# Side-chain choices in a minibinder for MntR

The site on MntR, a transcriptional regulator from Treponema, mixes hydrophobic side chains with charged and polar groups across helices and loops. A binder must cover the greasy surfaces while compensating the polar groups it takes away from water.

Target sequence: MPEKKTEASLAFSRTRADHAVEILEDYTEVIAKIIKNNGSCRVMDLARHFGVSHVSVIQVLQRLKSNGFILNEPHKPIILTEKGRVFANECAKRHSIVYNFLLKIGVSEKTAVMDSEGLEHHISPETLECMKNFLSEH

Starting 85-residue minibinder: SPNYVQPVLGFFASAGEFGSIAEEIEFVKRAIKLTKEQMAAVRASDELSEEEKEQQLDDLQELLELLEQVLDELQDALAEQEAAQ

Here is the predicted structure of the unmutated complex.
Amino acid sequence: MPEKKTEASLAFSRTRADHAVEILEDYTEVIAKIIKNNGSCRVMDLARHFGVSHVSVIQVLQRLKSNGFILNEPHKPIILTEKGRVFANECAKRHSIVYNFLLKIGVSEKTAVMDSEGLEHHISPETLECMKNFLSEH
Amino acid sequence: SPNYVQPVLGFFASAGEFGSIAEEIEFVKRAIKLTKEQMAAVRASDELSEEEKEQQLDDLQELLELLEQVLDELQDALAEQEAAQ
Repeated sequence: MPEKKTEASLAFSRTRADHAVEILEDYTEVIAKIIKNNGSCRVMDLARHFGVSHVSVIQVLQRLKSNGFILNEPHKPIILTEKGRVFANECAKRHSIVYNFLLKIGVSEKTAVMDSEGLEHHISPETLECMKNFLSEH
Repeated sequence: SPNYVQPVLGFFASAGEFGSIAEEIEFVKRAIKLTKEQMAAVRASDELSEEEKEQQLDDLQELLELLEQVLDELQDALAEQEAAQ
């Protein structure tokens, strides 16, 4: 009885923490992709990619700056810090594991794209490791 | 201590979807006005230390310059849209 309530409380708290980080992960990954593909990343590029207002992007960029993931100065492109590059790389690795796991268990490519985006931010380290091991065994 | 940066970030969060570039331009102009008003309030504050004033003014100045850059980009986009019509 008490153990179940404690587990449910931990799950809700973890879910809220994961959602708060989800935006930072998504933006940092996309910033890295845009820089790789286009050479630079600007507020407009992110607003277009995420379908949000420019001021919403600025709000998230202030959070990324506060976490040490980017440099964002007026009239300059967005720069990933070393911490930001490491963070983006870890998120990309997690995305790859989740995506390929879904394909391996028979999920179609289109559905796996959608579901991996929804799942990758909420997978515990234990679950991710199990997925990774499954992929190496099959 | 009062946080004069937060009302600007809160105003950004109030943005919905815009039906046109012109609507977004007007929202950004209001954000610029609010940011300048908050800077004046920081300078006038009796409740902030000099270090807190300096930090909040730096933060607001960065937001102001980013907003002015966005405004320039939106105005260019609007001009391009109108030229294509």

All structures and binding outcomes here are computed predictions, not laboratory measurements. Each trial alters the baseline, the best design so far. Target residues are always marked as such; the rest belong to the binder.

## Trial 1: E65→N

Problem: What does a shorter, neutral side chain do here in helix 3?

Solution: The variant ranks about the same, and the baseline stays. Both residues lie against target P74, suggesting that the charge is dispensable. Nearby, L66 shifts from target P74 to target N72, and Q69 loses a hydrogen bond.

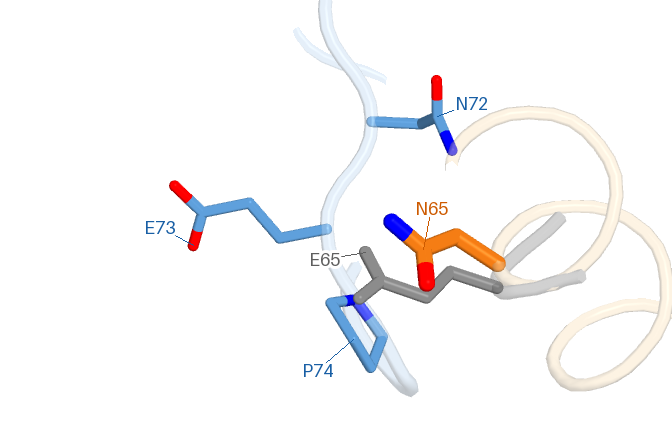
E65→N near target N72, E73 and P74, with the old binder laid onto the new pose, the old side chain gray, the new orange and target residues blue. Dashes in these pictures mark polar contacts in a single prediction; the text goes by what most predictions agree on, which may be fewer bonds.

## Trial 2: E24→L

Problem: Can leucine stand in for this helix 2 carboxylate?

Solution: The replacement is expected to reduce affinity. E24 hydrogen-bonds to the backbone and side chain of target H54, which leucine's side chain cannot do. The variant has no reliable pose.

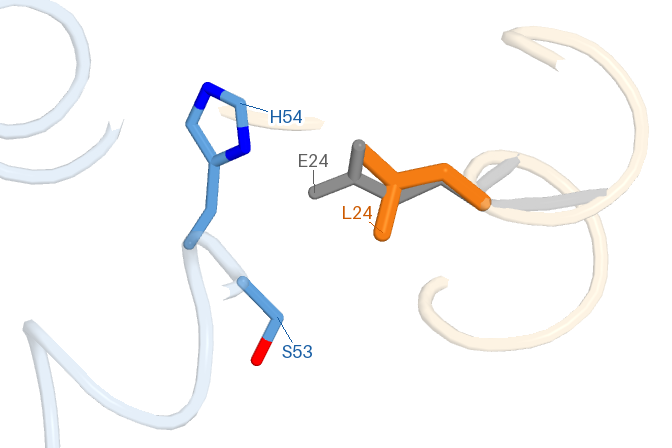
E24→L laid onto the earlier pose, beside target S53 and H54.

## Trial 3: F27→W

Problem: How does a larger aromatic group fare in helix 2?

Solution: It ranks worse. F27 rests on target V55, and the bulkier indole may not fit there, although the variant's placement is too uncertain to tell.

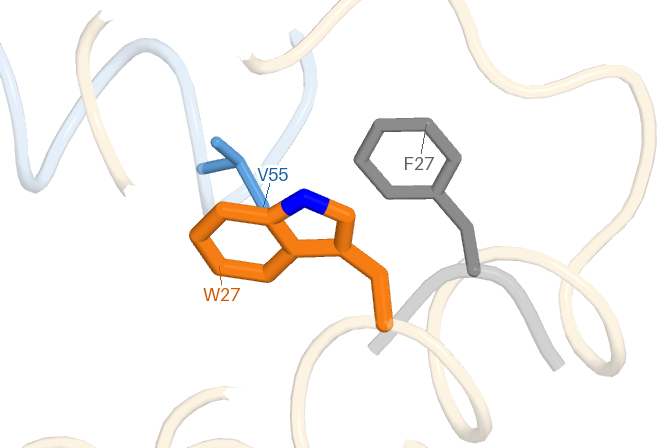
F27→W beside target V55.

## Trial 4: L66→V

Problem: What follows from shortening this helix 3 leucine?

Solution: The design is predicted to bind more tightly with leucine, so valine is dropped. L66 reaches target I58 and P74, whereas the variant docks uncertainly. Valine's shorter reach and branching near the backbone are plausible causes.

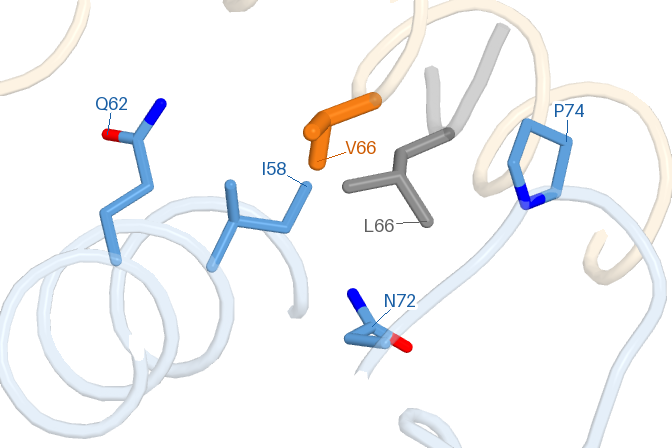
L66→V among target I58, Q62, N72 and P74.

## Trial 5: Q69→H

Problem: Can an imidazole take over from this helix 3 amide?

Solution: Histidine underperforms in silico. Q69 touches target H75 and hydrogen-bonds to its backbone. The stiffer ring may fit poorly, but no dependable pose shows how.

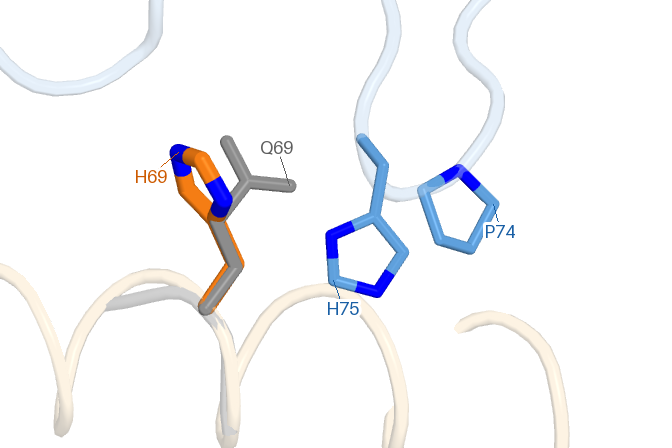
Q69→H laid onto the earlier pose, beside target P74 and H75.

## Trial 6: K33→R

Problem: Does exchanging positive side chains in helix 2 matter?

Solution: Predicted affinity is essentially unchanged, and K33 stays. Neither residue keeps a steady contact with the target.

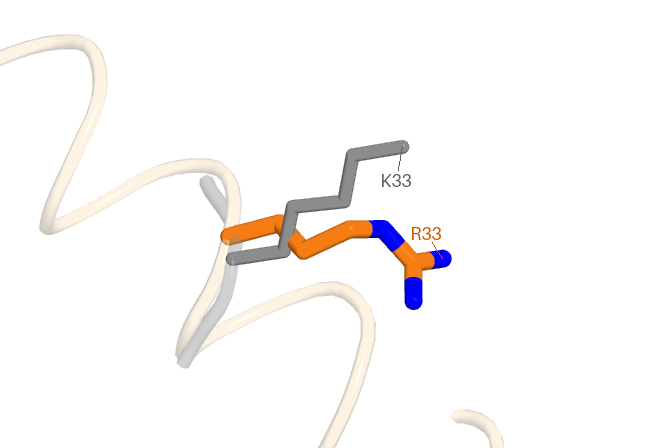
K33→R, with no target residue close enough to draw.

## Trial 7: F12→L

Problem: What happens when this helix 1 ring becomes a smaller aliphatic group?

Solution: The variant ranks better and becomes the baseline. F12 lies against target V55 and I58, while L12 instead hydrogen-bonds through its backbone to target Q59. F18 and E24 gain contacts with target V55, though L66 leaves target P74 and Q69 loses its bond to target H75. The smaller residue may let the binder settle differently.

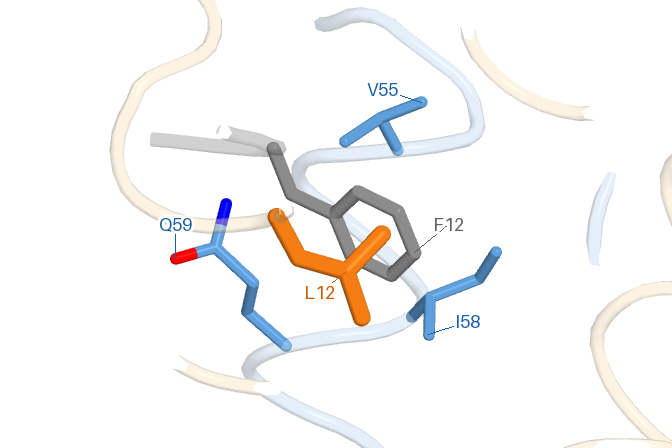
F12→L near target V55, I58 and Q59.

## Trial 8: L66→I/E73→Y

Problem: How do altered branching and a new aromatic ring combine in helix 3?

Solution: Together they are expected to reduce affinity sharply, and the binding mode becomes uncertain. In the baseline, L66 contacts target I58 and E73 hydrogen-bonds to the backbone of target M44. Either replacement, or both, could be responsible.

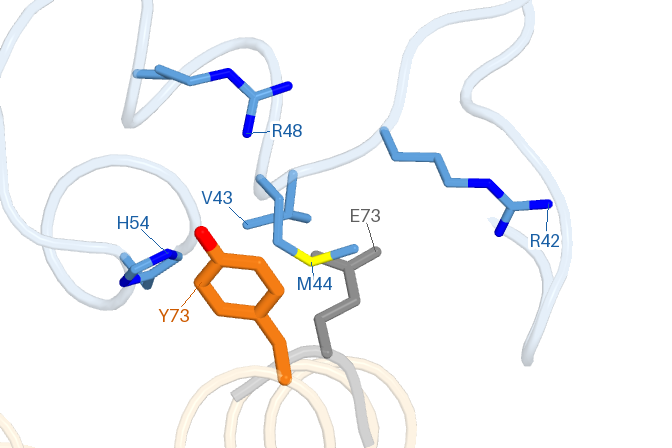
E73→Y among target R42, V43, M44, R48 and H54.

## Trial 9: E24→I/L74→N

Problem: What if a helix 2 acid turns hydrophobic while a helix 3 leucine turns polar?

Solution: The pair ranks far worse, without a trustworthy pose. E24 bonds to the backbone of target H54 and V55, and L74 leans on target H54. Losing the carboxylate probably hurts, as in trial 2, but the effects cannot be separated.

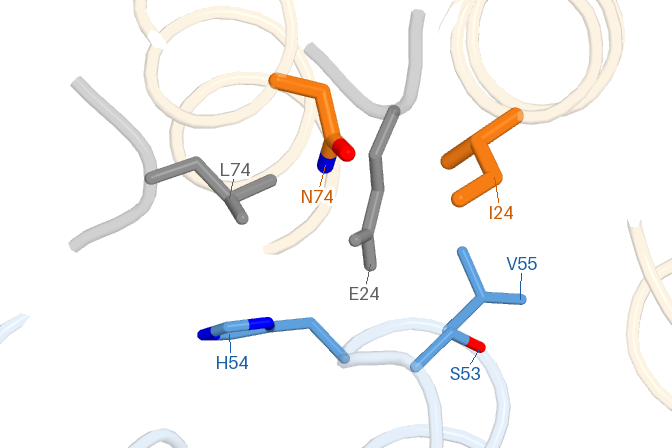
E24→I/L74→N near target S53, H54 and V55.

## Trial 10: E62→F

Problem: What comes of trading this helix 3 charge for an aromatic ring?

Solution: The variant is predicted to bind far more tightly and becomes the baseline. E62 forms a salt bridge with target K65, whereas F62 nestles among target L61, Q62, K65, I70 and N72. D58 now pairs with target K65, and L12 adds packing against target V55 and Q59. The ring appears to bury nonpolar surface while the lysine still has an acidic partner.

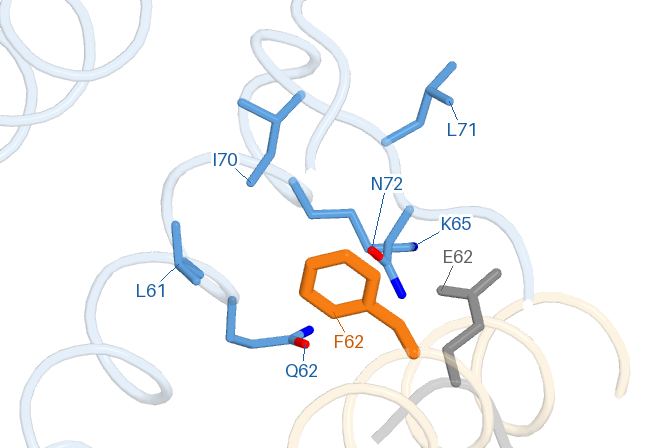
E62→F among target L61, Q62, K65, I70 and N72.

## Trial 11: D59→I

Problem: How does isoleucine compare with this helix 3 aspartate?

Solution: They rank about level, so D59 remains. Its salt bridge to target K65 gives way to a glancing contact with target Q62, and L12 gains a backbone bond to target Q59. D58 may cushion the loss by still pairing with the lysine.

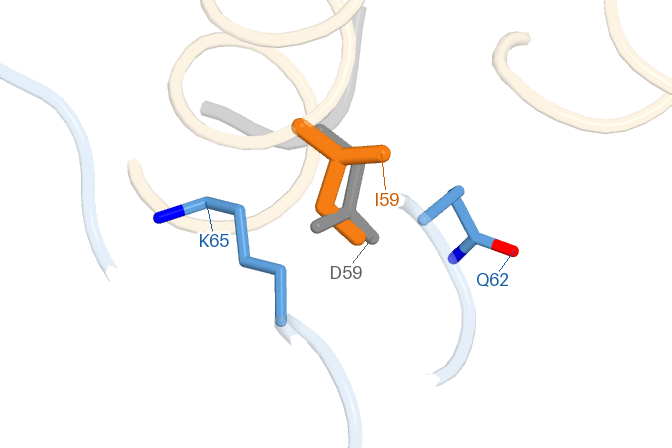
D59→I beside target Q62 and K65.

## Trial 12: L63→S

Problem: What does a small hydroxyl side chain offer here in helix 3?

Solution: Weaker binding is predicted. S63 hydrogen-bonds to target Q62, where L63 provides packing. A bond that competes with water probably fails to repay the lost surface contact.

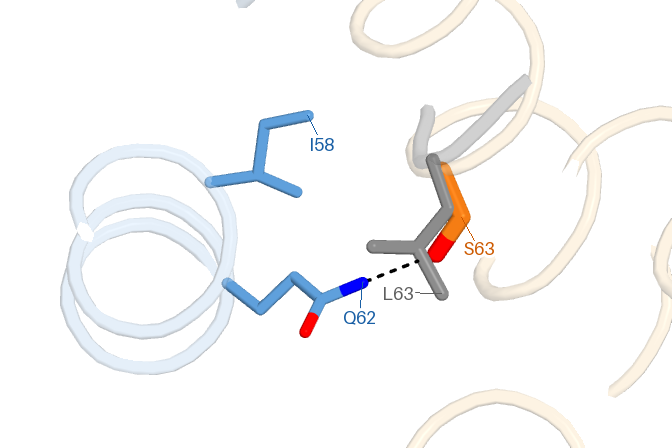
L63→S near target I58 and Q62.

## Trial 13: L67→F

Problem: Does extra hydrophobic bulk matter at this helix 3 position?

Solution: The ranking hardly moves, and L67 is kept. Both residues contact target I58. L12 and F62 rearrange their contacts, with no evident net benefit.

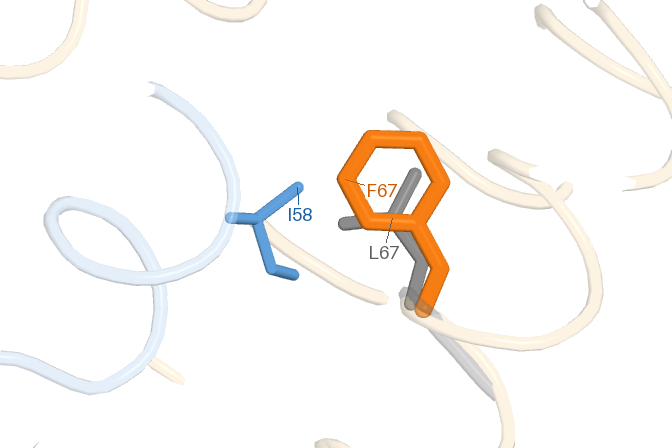
L67→F beside target I58.

## Trial 14: F62→L

Problem: Can leucine do the work of this helix 3 ring?

Solution: It underperforms in silico. L62 still meets target Q62, K65 and N72 but misses target L61 and I70, suggesting too little reach. E24 and Q69 also lose hydrogen bonds to the target backbone.

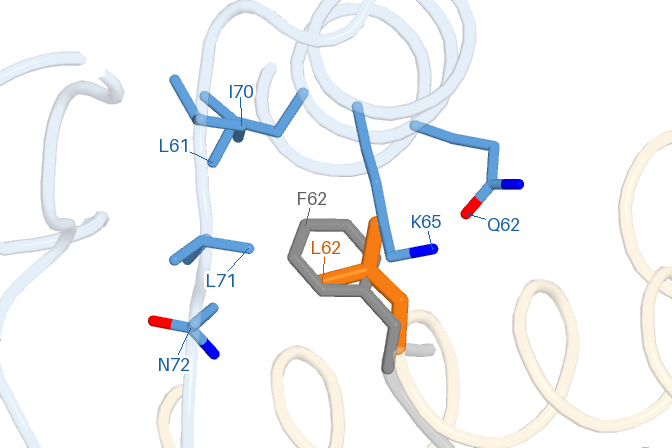
F62→L among target L61, Q62, K65, I70 and N72.

## Trial 15: F62→I

Problem: How does isoleucine fare at the same position?

Solution: It is expected to reduce affinity. I62 retains only target Q62 and K65, while the D58 salt bridge and Q69's bond to target V43 disappear. Hydrophobicity alone seems insufficient without the ring's size and shape.

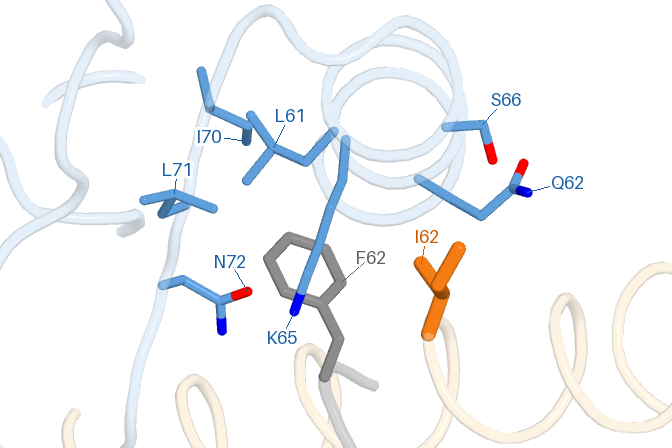
F62→I among target L61, Q62, K65, I70 and N72.

## Trial 16: Q69→I/V70→A

Problem: What happens when one helix 3 residue turns hydrophobic and its neighbour shrinks?

Solution: The pair outperforms the baseline in silico and is carried forward. I69 merely brushes target V43, giving up Q69's bond to that residue's backbone. V70 contacts target V43, H54 and I58, but A70 keeps only the histidine. Meanwhile, E24 gains packing on target S53 and V55, and L12 bonds to target Q59. The binder may seat more snugly, though this trial alone credits neither replacement.

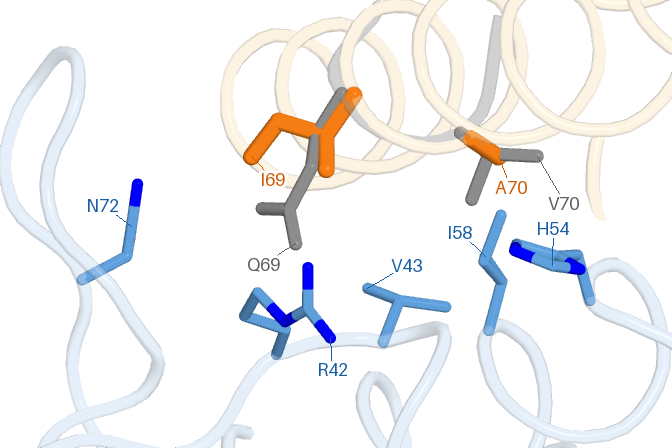
Q69→I/V70→A near target R42, V43, H54 and I58.

## Trial 17: E65→N

Problem: How does this helix 3 replacement behave in the current baseline?

Solution: Again, predicted affinity holds steady, and E65 stays. Its hydrogen bond to target N72 is exchanged for contact with target P74. Added packing by F62 on target I70 and L66 on target N72 may compensate.

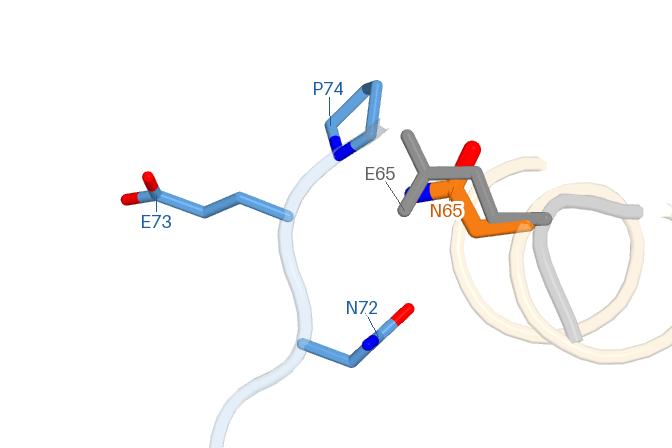
E65→N beside target N72, E73 and P74.

## Trial 18: I69→Q

Problem: What does restoring glutamine beside A70 do?

Solution: The variant ranks about the same, so I69 is retained. Q69 contacts target R42 and V43 and regains the backbone bond, without apparent advantage. Since either residue serves, the gain in trial 16 probably comes from V70→A, perhaps through reduced crowding or alanine's preference for helices.

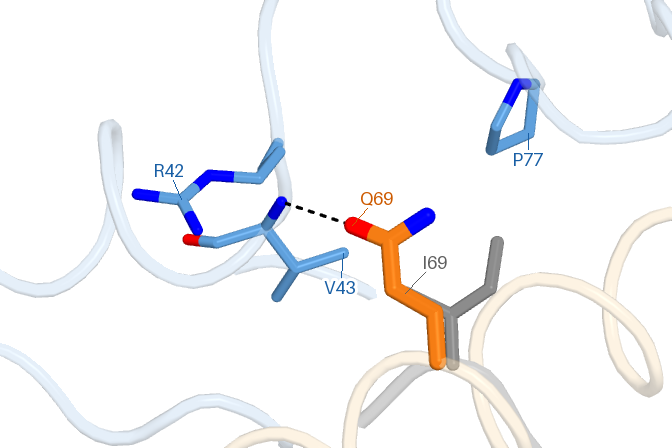
I69→Q near target R42, V43 and P77.

## Trial 19: E73→H

Problem: Can histidine substitute for this helix 3 glutamate?

Solution: The variant is predicted to bind far more weakly. E73 lies against target M44 and hydrogen-bonds to its backbone and to target H54. H73 instead touches target V43 and I58, with neither bond. The carboxylate appears important, consistent with trial 8.

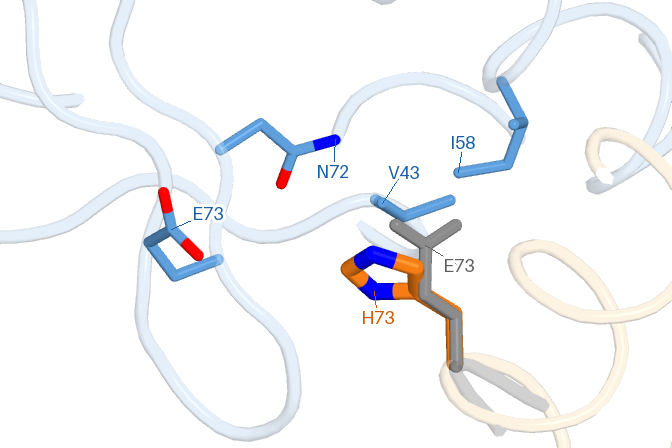
E73→H near target V43, I58, N72 and E73, with the old binder laid onto the new pose.

## The resulting design

The best design comes from trial 16, carries F12→L/E62→F/Q69→I/V70→A, and ranks far better than the start.

Final sequence: SPNYVQPVLGFLASAGEFGSIAEEIEFVKRAIKLTKEQMAAVRASDELSEEEKEQQLDDLQFLLELLEIALDELQDALAEQEAAQ

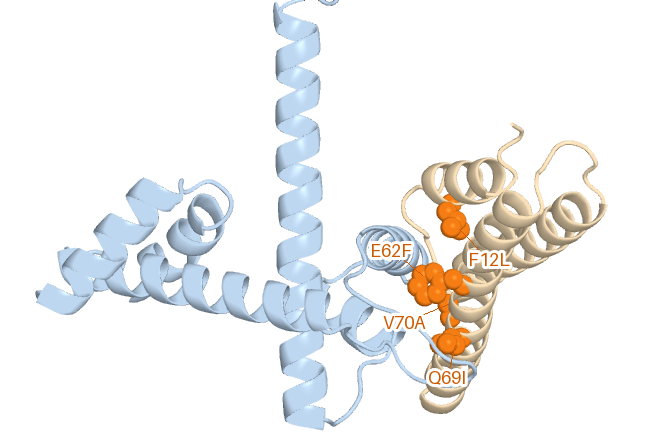
The final complex, with the target pale blue, the binder pale orange and side chains that differ from the start as orange spheres.

## What MntR wants from a binder

The predictions favor carboxylates that meet the target backbone: E24 at target H54 and V55, and E73 at target M44. They also favor phenylalanine at binder position 62, against target L61, Q62, K65 and N72, with a nearby acid such as D58 pairing with the lysine.

Around these anchors, fit seems to count for more than bulk. The preferred residues are L12 and F27 on target V55, L63 on target Q62, L66 on target I58, and a small A70 beside target H54. Binder positions 33, 59, 65 and 67 tolerate the replacements tried, and position 69 accepts glutamine or isoleucine.

The predictions argue against removing either anchoring carboxylate, making F62 aliphatic, enlarging F27, shortening L63 or L66, or placing histidine at binder position 69.